A nanobody against the UPF0125 protein F4X98_04180

An aspartate projects from a short helix among small, mostly nonpolar residues on the UPF0125 protein F4X98_04180 of Gammaproteobacteria. This patch and its neighbouring loops form the site addressed by the nanobody described here. All structures and all changes in binding are computed predictions that no measurement has confirmed.

Target sequence: MKIELVHTDADGTRTACVDVPVGTTVADAVAVSRFAGKGAAAFAVYGRPVRHDRILEEGDRVELLSELLVDPKDARRMRAVHQGSGKETPMKRGAK

Starting nanobody: QVQLVESGGGLVQAGGSLRLSCAASGFTISTNSLHWYRQAPGKEREWVAAIFLIGGRLHYADSVKGRFTISRDNAKNTVYLQMNSLKPEDTAVYYCNVLEVITDFSISLYWGQGTQVTVSS

Predicted complex (target, then binder):
């Protein structure tokens, strides 16, 4: 099963693909990739934060939130924006 | 406090075998995803083998399939990497790594200090 991973930092956006068994979680897929880092990490799929144990499907695209970019406030904000897009009325002017 | 200590590295001739150990303290390995990585001089760290979180499924990098075996001993709270048919390109510092769940939406990766494996031709 092929999974695409995306990591964005100050130097730009990098992508990688991993081939993992069916039933692999998002956390394990990231951990076997070249993007695995030290310390805390969180994950999003198509801009929506996901649980660490989210079972991936063929062709899923995982966004890594590195230790330098992961803040509990930012993770909650990402979920709120994702839910808010379902309502079609963002509270503020902003790039999404 | 989570602590990981690798051991079992050394110098071995090509075609030889080594067994690496990673002793864990501060947590129980039976409920965690467990990994081995390696880093050769001048190269980026690469993933080698895993015991996955769900179902304890084993997964290997293509470069080591059929030669390396990851395992664990829950009674000793220890992860192993049995390395057979070693090649000079397997020369690296080998690290064990534990994935710990912090919240439903976040994890933390803990690393050992590493153990040197040198394969001479």

Numbering runs sequentially along each chain and follows no antibody scheme. At the start, the target aspartate, Asp28, forms hydrogen bonds with binder Ser33 and the backbone of binder Leu53. The binder's CDR2 loop lies around target Pro21, while CDR3 extends along target Ala36 to Phe43 and Pro49 to His52. Every substitution is made in the binder, and each variant is built on and compared with the baseline, the best design so far.

1. F52I+V101K+L109K alters three contacts: Phe52 rests on target Pro21, Thr24, Asp28 and Val32, Val101 on target His52, and Leu109 on target Ala36 and Gly37. Predicted binding strength is far lower than for the baseline. No reliable pose emerges. Losing the ring and placing two charges at packed positions could each contribute.

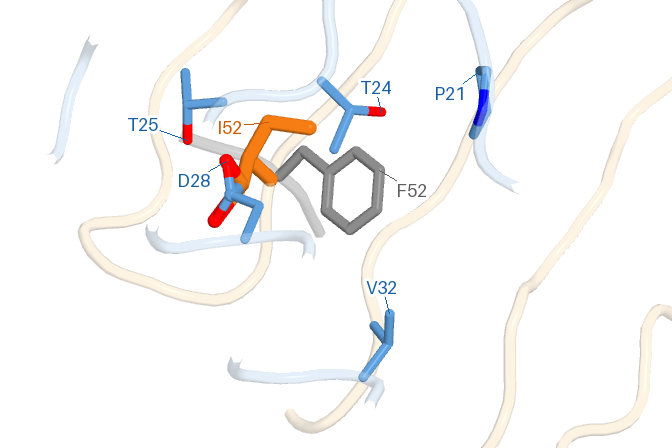
F52I near target Pro21, Thr24, Asp28 and Val32, with the old side chain gray, the new one orange and target residues blue. The close-ups each come from a single predicted structure, whose polar contacts are dashed; a bond that most other predictions lack is treated as absent in the text.

2. F52R+L99V+F105L replaces Phe52 along with Leu99, which touches target Ala27, and Phe105, which covers target Pro49, Val50 and Arg51. The modelled interface is much less stable. The binder cannot be placed with confidence, perhaps because both CDR2 and CDR3 give up nonpolar surface.

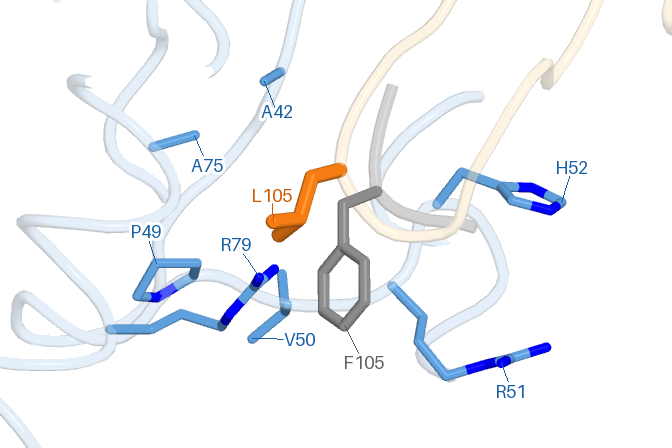
F105L beside target Pro49, Val50, Arg51 and His52.

3. F52Q changes only the ring that spans target Pro21, Thr24, Asp28 and Val32. It is predicted to make the binder inferior to the baseline. The new contacts are uncertain, but a flexible, polar amide probably covers this largely nonpolar patch less well than a phenyl ring.

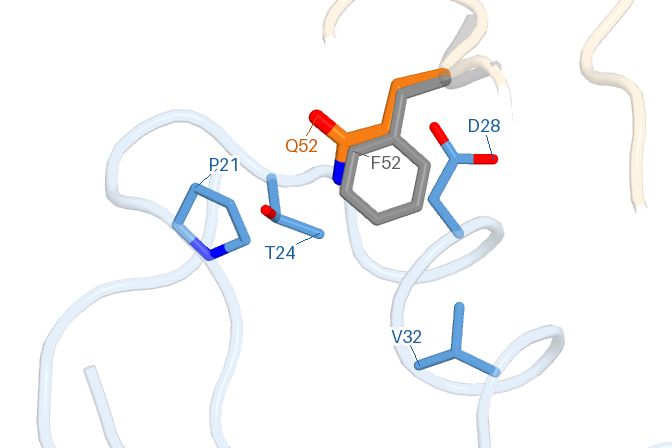
F52Q among target Pro21, Thr24, Asp28 and Val32.

4. R57H+F105G+S106L removes the Phe105 ring and replaces Arg57, which hydrogen-bonds to the target Val22 backbone, and Ser106, which grazes target Ala41 and Ala42. The computed complex is far less stable. Its geometry is unresolved. Glycine offers no side chain for packing and may loosen CDR3, though its effect is not isolated.

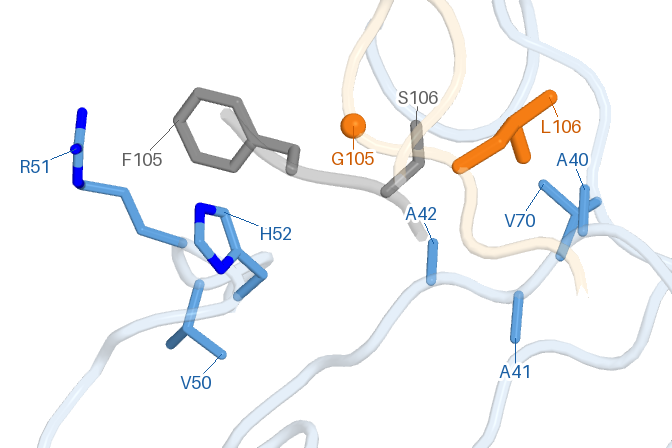
F105G+S106L with target Ala40 to Ala42 and Val50 to His52.

5. F52L+R57S+S108A shortens Phe52 and Arg57, both bound around target Pro21 and Val22, and trims Ser108, which brushes target Gly39 and Ala40. Binding is predicted to be weaker than for the baseline. No dependable pose is found. Reduced packing and the loss of the arginine's hydrogen bond are both possible causes.

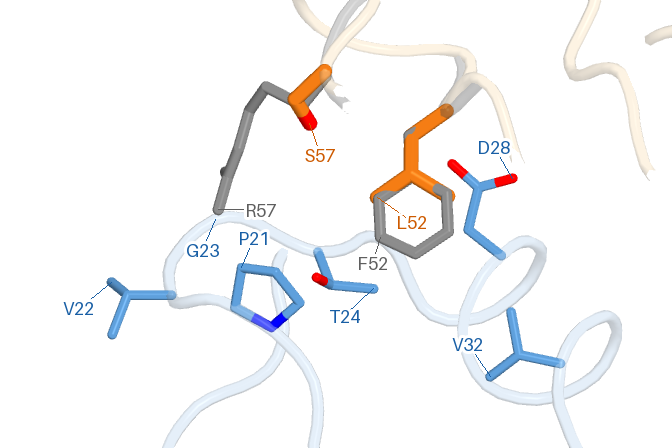
F52L+R57S with target Pro21 to Thr24, Asp28 and Val32.

6. L109Y replaces a leucine that lies against target Ala36 and Gly37 and shares a backbone hydrogen bond with target Gly39. The modelled interface is much more stable, and the variant becomes the baseline. Tyr109 keeps those contacts and adds target Ala41, against which binder Ile107 no longer packs. Binder His35 gains a hydrogen bond to target Asp28, and binder Leu99 reaches target Ala31. Binder Trp111 trades contact with target Lys38 for a hydrogen bond to the target Gly37 backbone. Tyrosine seems to fill the space beside this loop of small residues and help the surrounding interface settle.

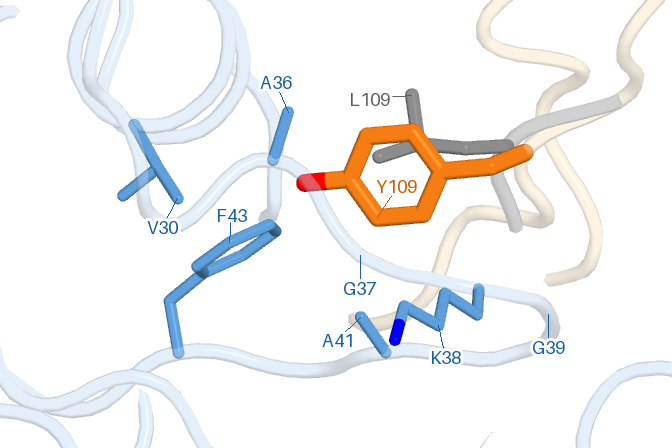
L109Y beside target Ala36 to Gly39 and Ala41.

7. T31F+T103S+F105T changes Thr31, which has no steady partner, Thr103, which skims target His52, and Phe105 on target Pro49 to Arg51. The binder is predicted to be far inferior to the baseline. Phe31 finds no partner, Ser103 remains marginal, and Thr105 makes only glancing contacts. The pose shifts, and binder His35 loses its bond to target Asp28, although binder His59 gains one to the target Asp19 backbone. The missing ring at position 105 is the likeliest cause.

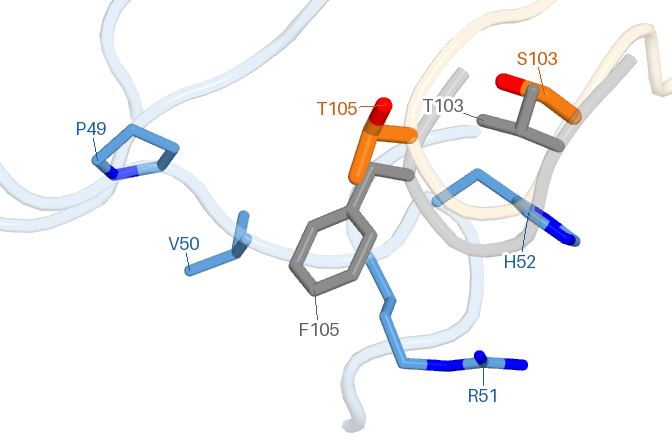
F105T+T103S beside target Pro49 to His52.

8. F52Y+F105K+I107F replaces both interface phenylalanines and Ile107, which contacts target Phe43 and His52 and pairs with the target Ala41 backbone. The computed complex is much less stable. With no trustworthy pose, crowding by the larger side chains and repulsion between binder Lys105 and target Arg51 remain conjectures.

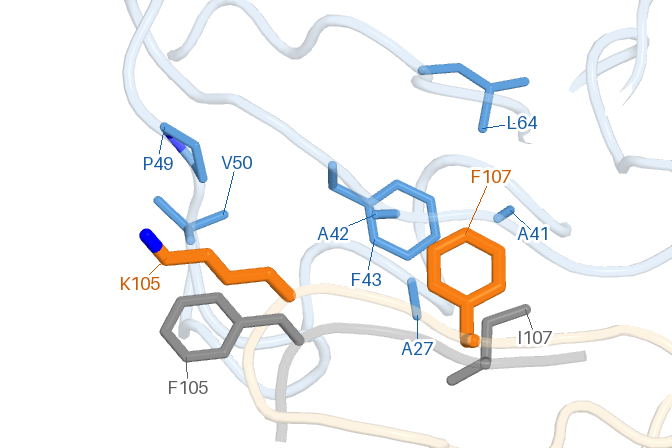
I107F+F105K with target Ala41, Phe43, Pro49 and Val50.

9. R57M+E100F+D104Y removes three charges. Arg57 bonds to the target Val22 backbone, Glu100 has no steady partner, and Asp104 forms a salt bridge with target Arg51. Predicted binding strength is higher than for the baseline, and all three substitutions are carried forward. In a shifted pose, Met57 lies on target Pro21 and Gly23, while Phe100 makes no steady contact. Tyr104 retains the packing against target Arg51 and a backbone hydrogen bond to target His52, and binder Phe105 leaves target Pro49. The salt bridge appears dispensable, perhaps offset by nonpolar packing, but no single substitution can be credited.

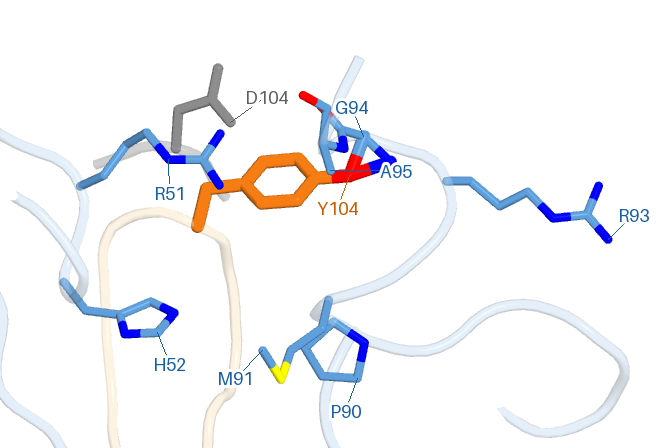
D104Y beside target Arg51 and His52.

10. F105Y adds a hydroxyl to the ring resting on target Val50 and Arg51. The modelled interface is about as stable as before, so the baseline stands. Tyr105 has the same partners, which suggests that the ring does the work and the hydroxyl is tolerated.

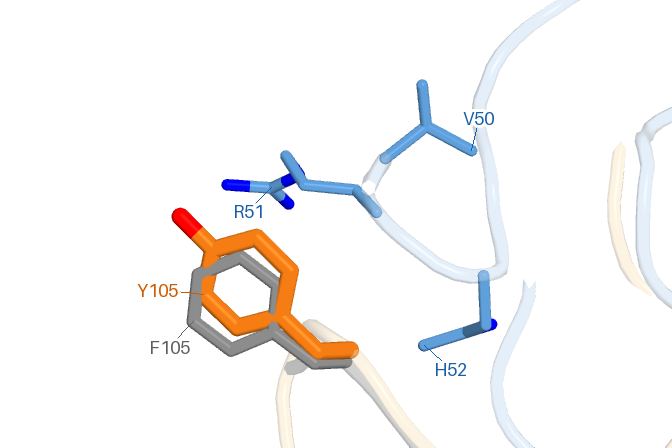
F105Y beside target Val50, Arg51 and His52.

11. S106T enlarges a serine in light contact with target Ala41, Ala42 and His52. The binder is predicted to be on par with the baseline, which is retained. Thr106 only brushes target Ala40 to Ala42, so its extra methyl group probably buries little surface.

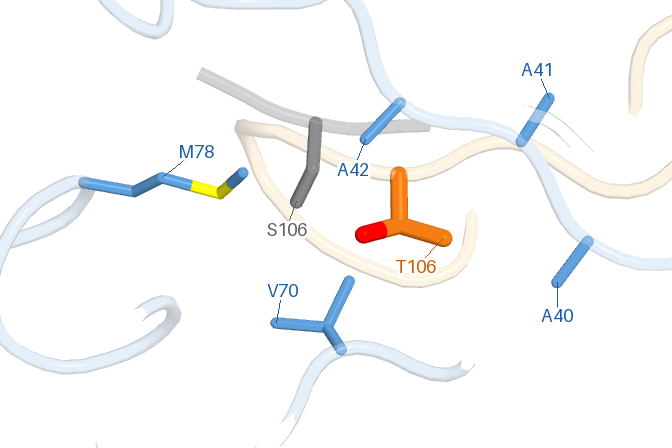
S106T near target Ala40, Ala41 and Ala42.

12. I102K replaces an isoleucine that sits against target Ala40 and Met78. The computed complex is about equally stable, and the substitution is not kept. Lys102 merely grazes target Ala40, implying that the lost packing contributes little.

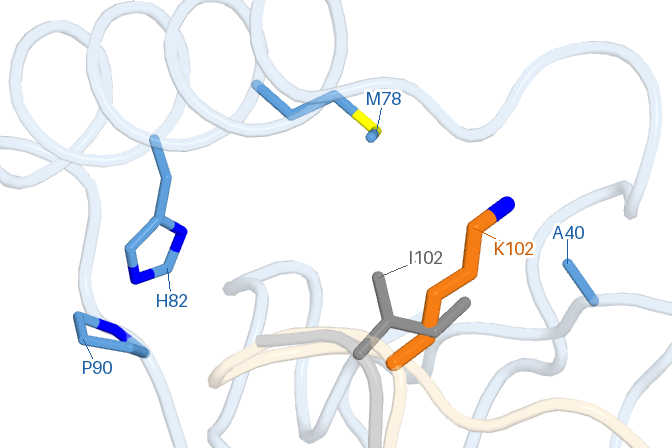
I102K near target Ala40, Met78 and His82.

13. F52Y+S106R+Y109E alters Phe52 on the patch around target Val32, the lightly engaged Ser106, and Tyr109 on target Ala36, Gly37 and Ala41. Predicted binding strength falls far below the baseline's. No clear pose results. Glutamate is plausibly a poor substitute for a ring against these small residues, although the other changes may share the blame.

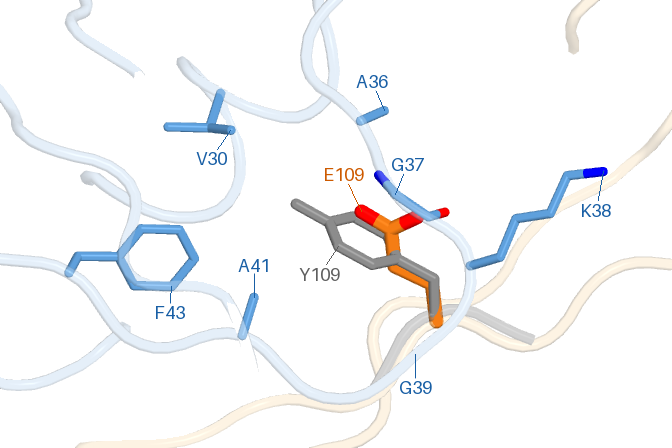
Y109E beside target Ala36 to Gly39 and Ala41.

14. L99F enlarges a leucine that meets Ala27 and Ala31 on the target helix. The modelled interface is less stable. Phe99 nevertheless adds target Asp28, while binder Thr103 and Phe105 gain target His82 and Pro49, respectively. These contacts do not explain the decline, though the rigid ring may crowd the helix.

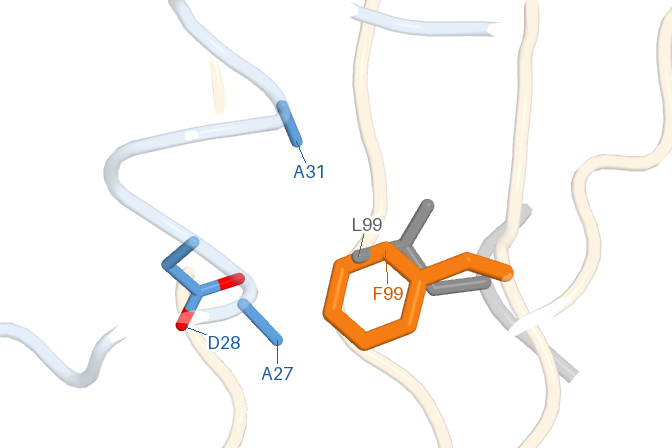
L99F against target Ala27, Asp28 and Ala31.

15. I54Y+T103I+Y104K changes Ile54 on target Thr25 and Ile55, Thr103 near target His52, and Tyr104 on target Arg51. The binder is expected to be far inferior to the baseline. Its placement is uncertain. Target Arg51 may repel the lysine, and tyrosine may be too bulky at binder position 54.

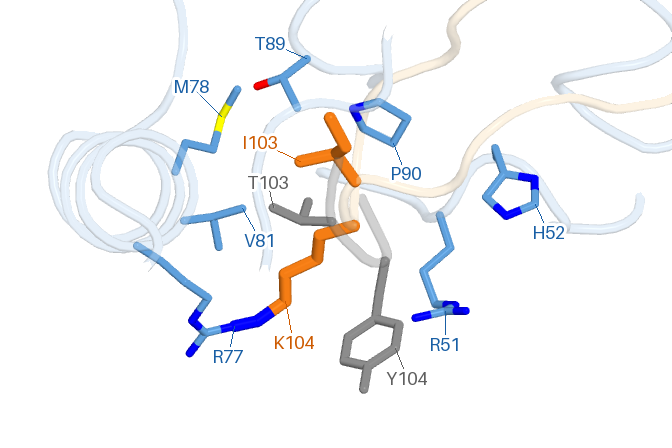
Y104K+T103I near target Arg51, His52 and Met78.

16. F52Y+L53Q+M57F is confined to CDR2, where Phe52 covers its usual patch, the Leu53 backbone bonds to target Asp28, and Met57 touches target Pro21 and Gly23. The computed complex is far less stable. No pose is well defined. Every variant containing F52Y fares badly, which hints at little room for a hydroxyl, but that substitution is never tested alone.

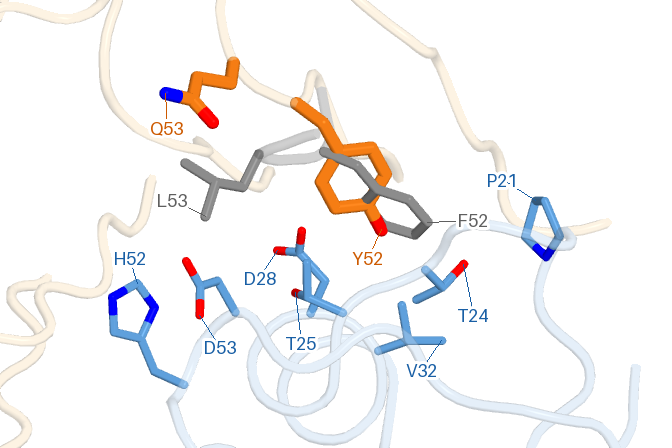
F52Y+L53Q with target Pro21, Thr24, Asp28 and Val32.

17. Y109F removes the hydroxyl from the ring lying on target Ala36, Gly37 and Ala41. Predicted binding strength is far lower than for the baseline. Phe109 exchanges target Ala41 for Ala31 and keeps the other contacts, including the backbone bond to target Gly39. An aromatic ring alone appears insufficient. The hydroxyl may orient the ring, but it has no identified hydrogen-bond partner, and the size of the loss is unexplained.

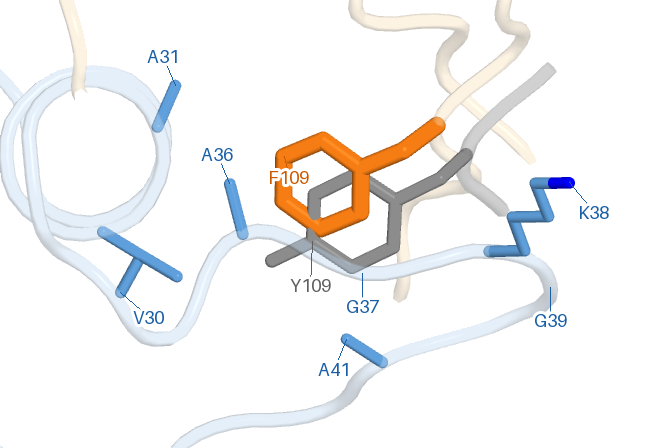
Y109F with target Ala31, Ala36 to Gly39 and Ala41.

18. F105Y+S106I+S108Q changes Phe105 on target Val50 and Arg51, together with two serines that only skim the target loop around Ala40. The modelled interface is more stable, and the variant becomes the baseline. Tyr105 adds target Met78, Ile106 stays marginal, and binder Ile107 again packs against target Ala41. Gln108 lies on target Gly39 and hydrogen-bonds to the target Ala40 backbone. Since F105Y alone is neutral, the longer reach of glutamine is a plausible explanation, although the substitutions may act together.

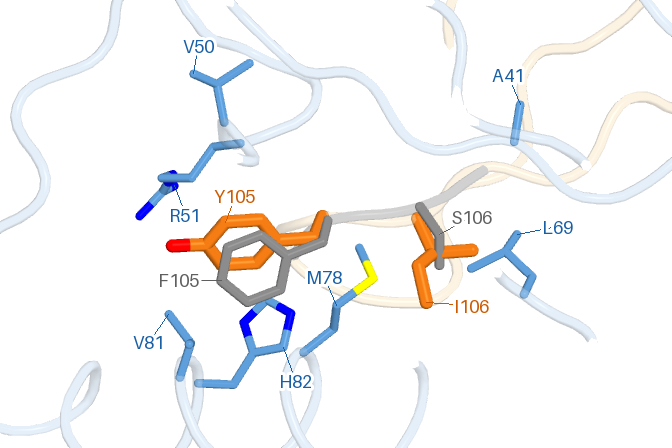
F105Y+S106I with target Ala41, Val50, Arg51 and Met78.

Variant 18 is the best design overall. It carries R57M+E100F+D104Y+F105Y+S106I+S108Q+L109Y, has a confidently modelled interface, and is predicted to bind far better than the starting nanobody.

Final nanobody: QVQLVESGGGLVQAGGSLRLSCAASGFTISTNSLHWYRQAPGKEREWVAAIFLIGGMLHYADSVKGRFTISRDNAKNTVYLQMNSLKPEDTAVYYCNVLFVITYYIIQYYWGQGTQVTVSS

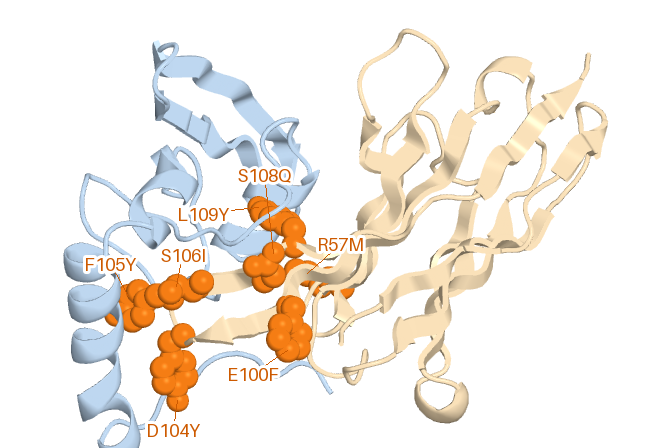
The final complex, with the target pale blue, the binder pale orange and the side chains that differ from the start as orange spheres.

The predictions favor a binder that combines fitted, uncharged side chains with hydrogen bonds to target Asp28 and to exposed target backbone. In the final model, binder Ser33, His35 and the Leu53 backbone hold the aspartate. Binder Tyr37, Arg45, His59, Gln108 and Trp111 bond to the target backbone, as does the CDR3 main chain at positions 104, 107 and 109.

Single substitutions give the firmest preferences in the binder: tyrosine over leucine or phenylalanine at 109, leucine over phenylalanine at 99, and phenylalanine over glutamine at 52. Either phenylalanine or tyrosine serves at 105. Met57, Tyr104 and Gln108 are favored only as members of combinations, and positions 102 and 106 seem comparatively tolerant. The predictions argue against removing the Tyr109 hydroxyl or replacing Phe52. Less directly, they argue against losing the ring at 105, placing lysine beside target Arg51, or putting a charge at 109.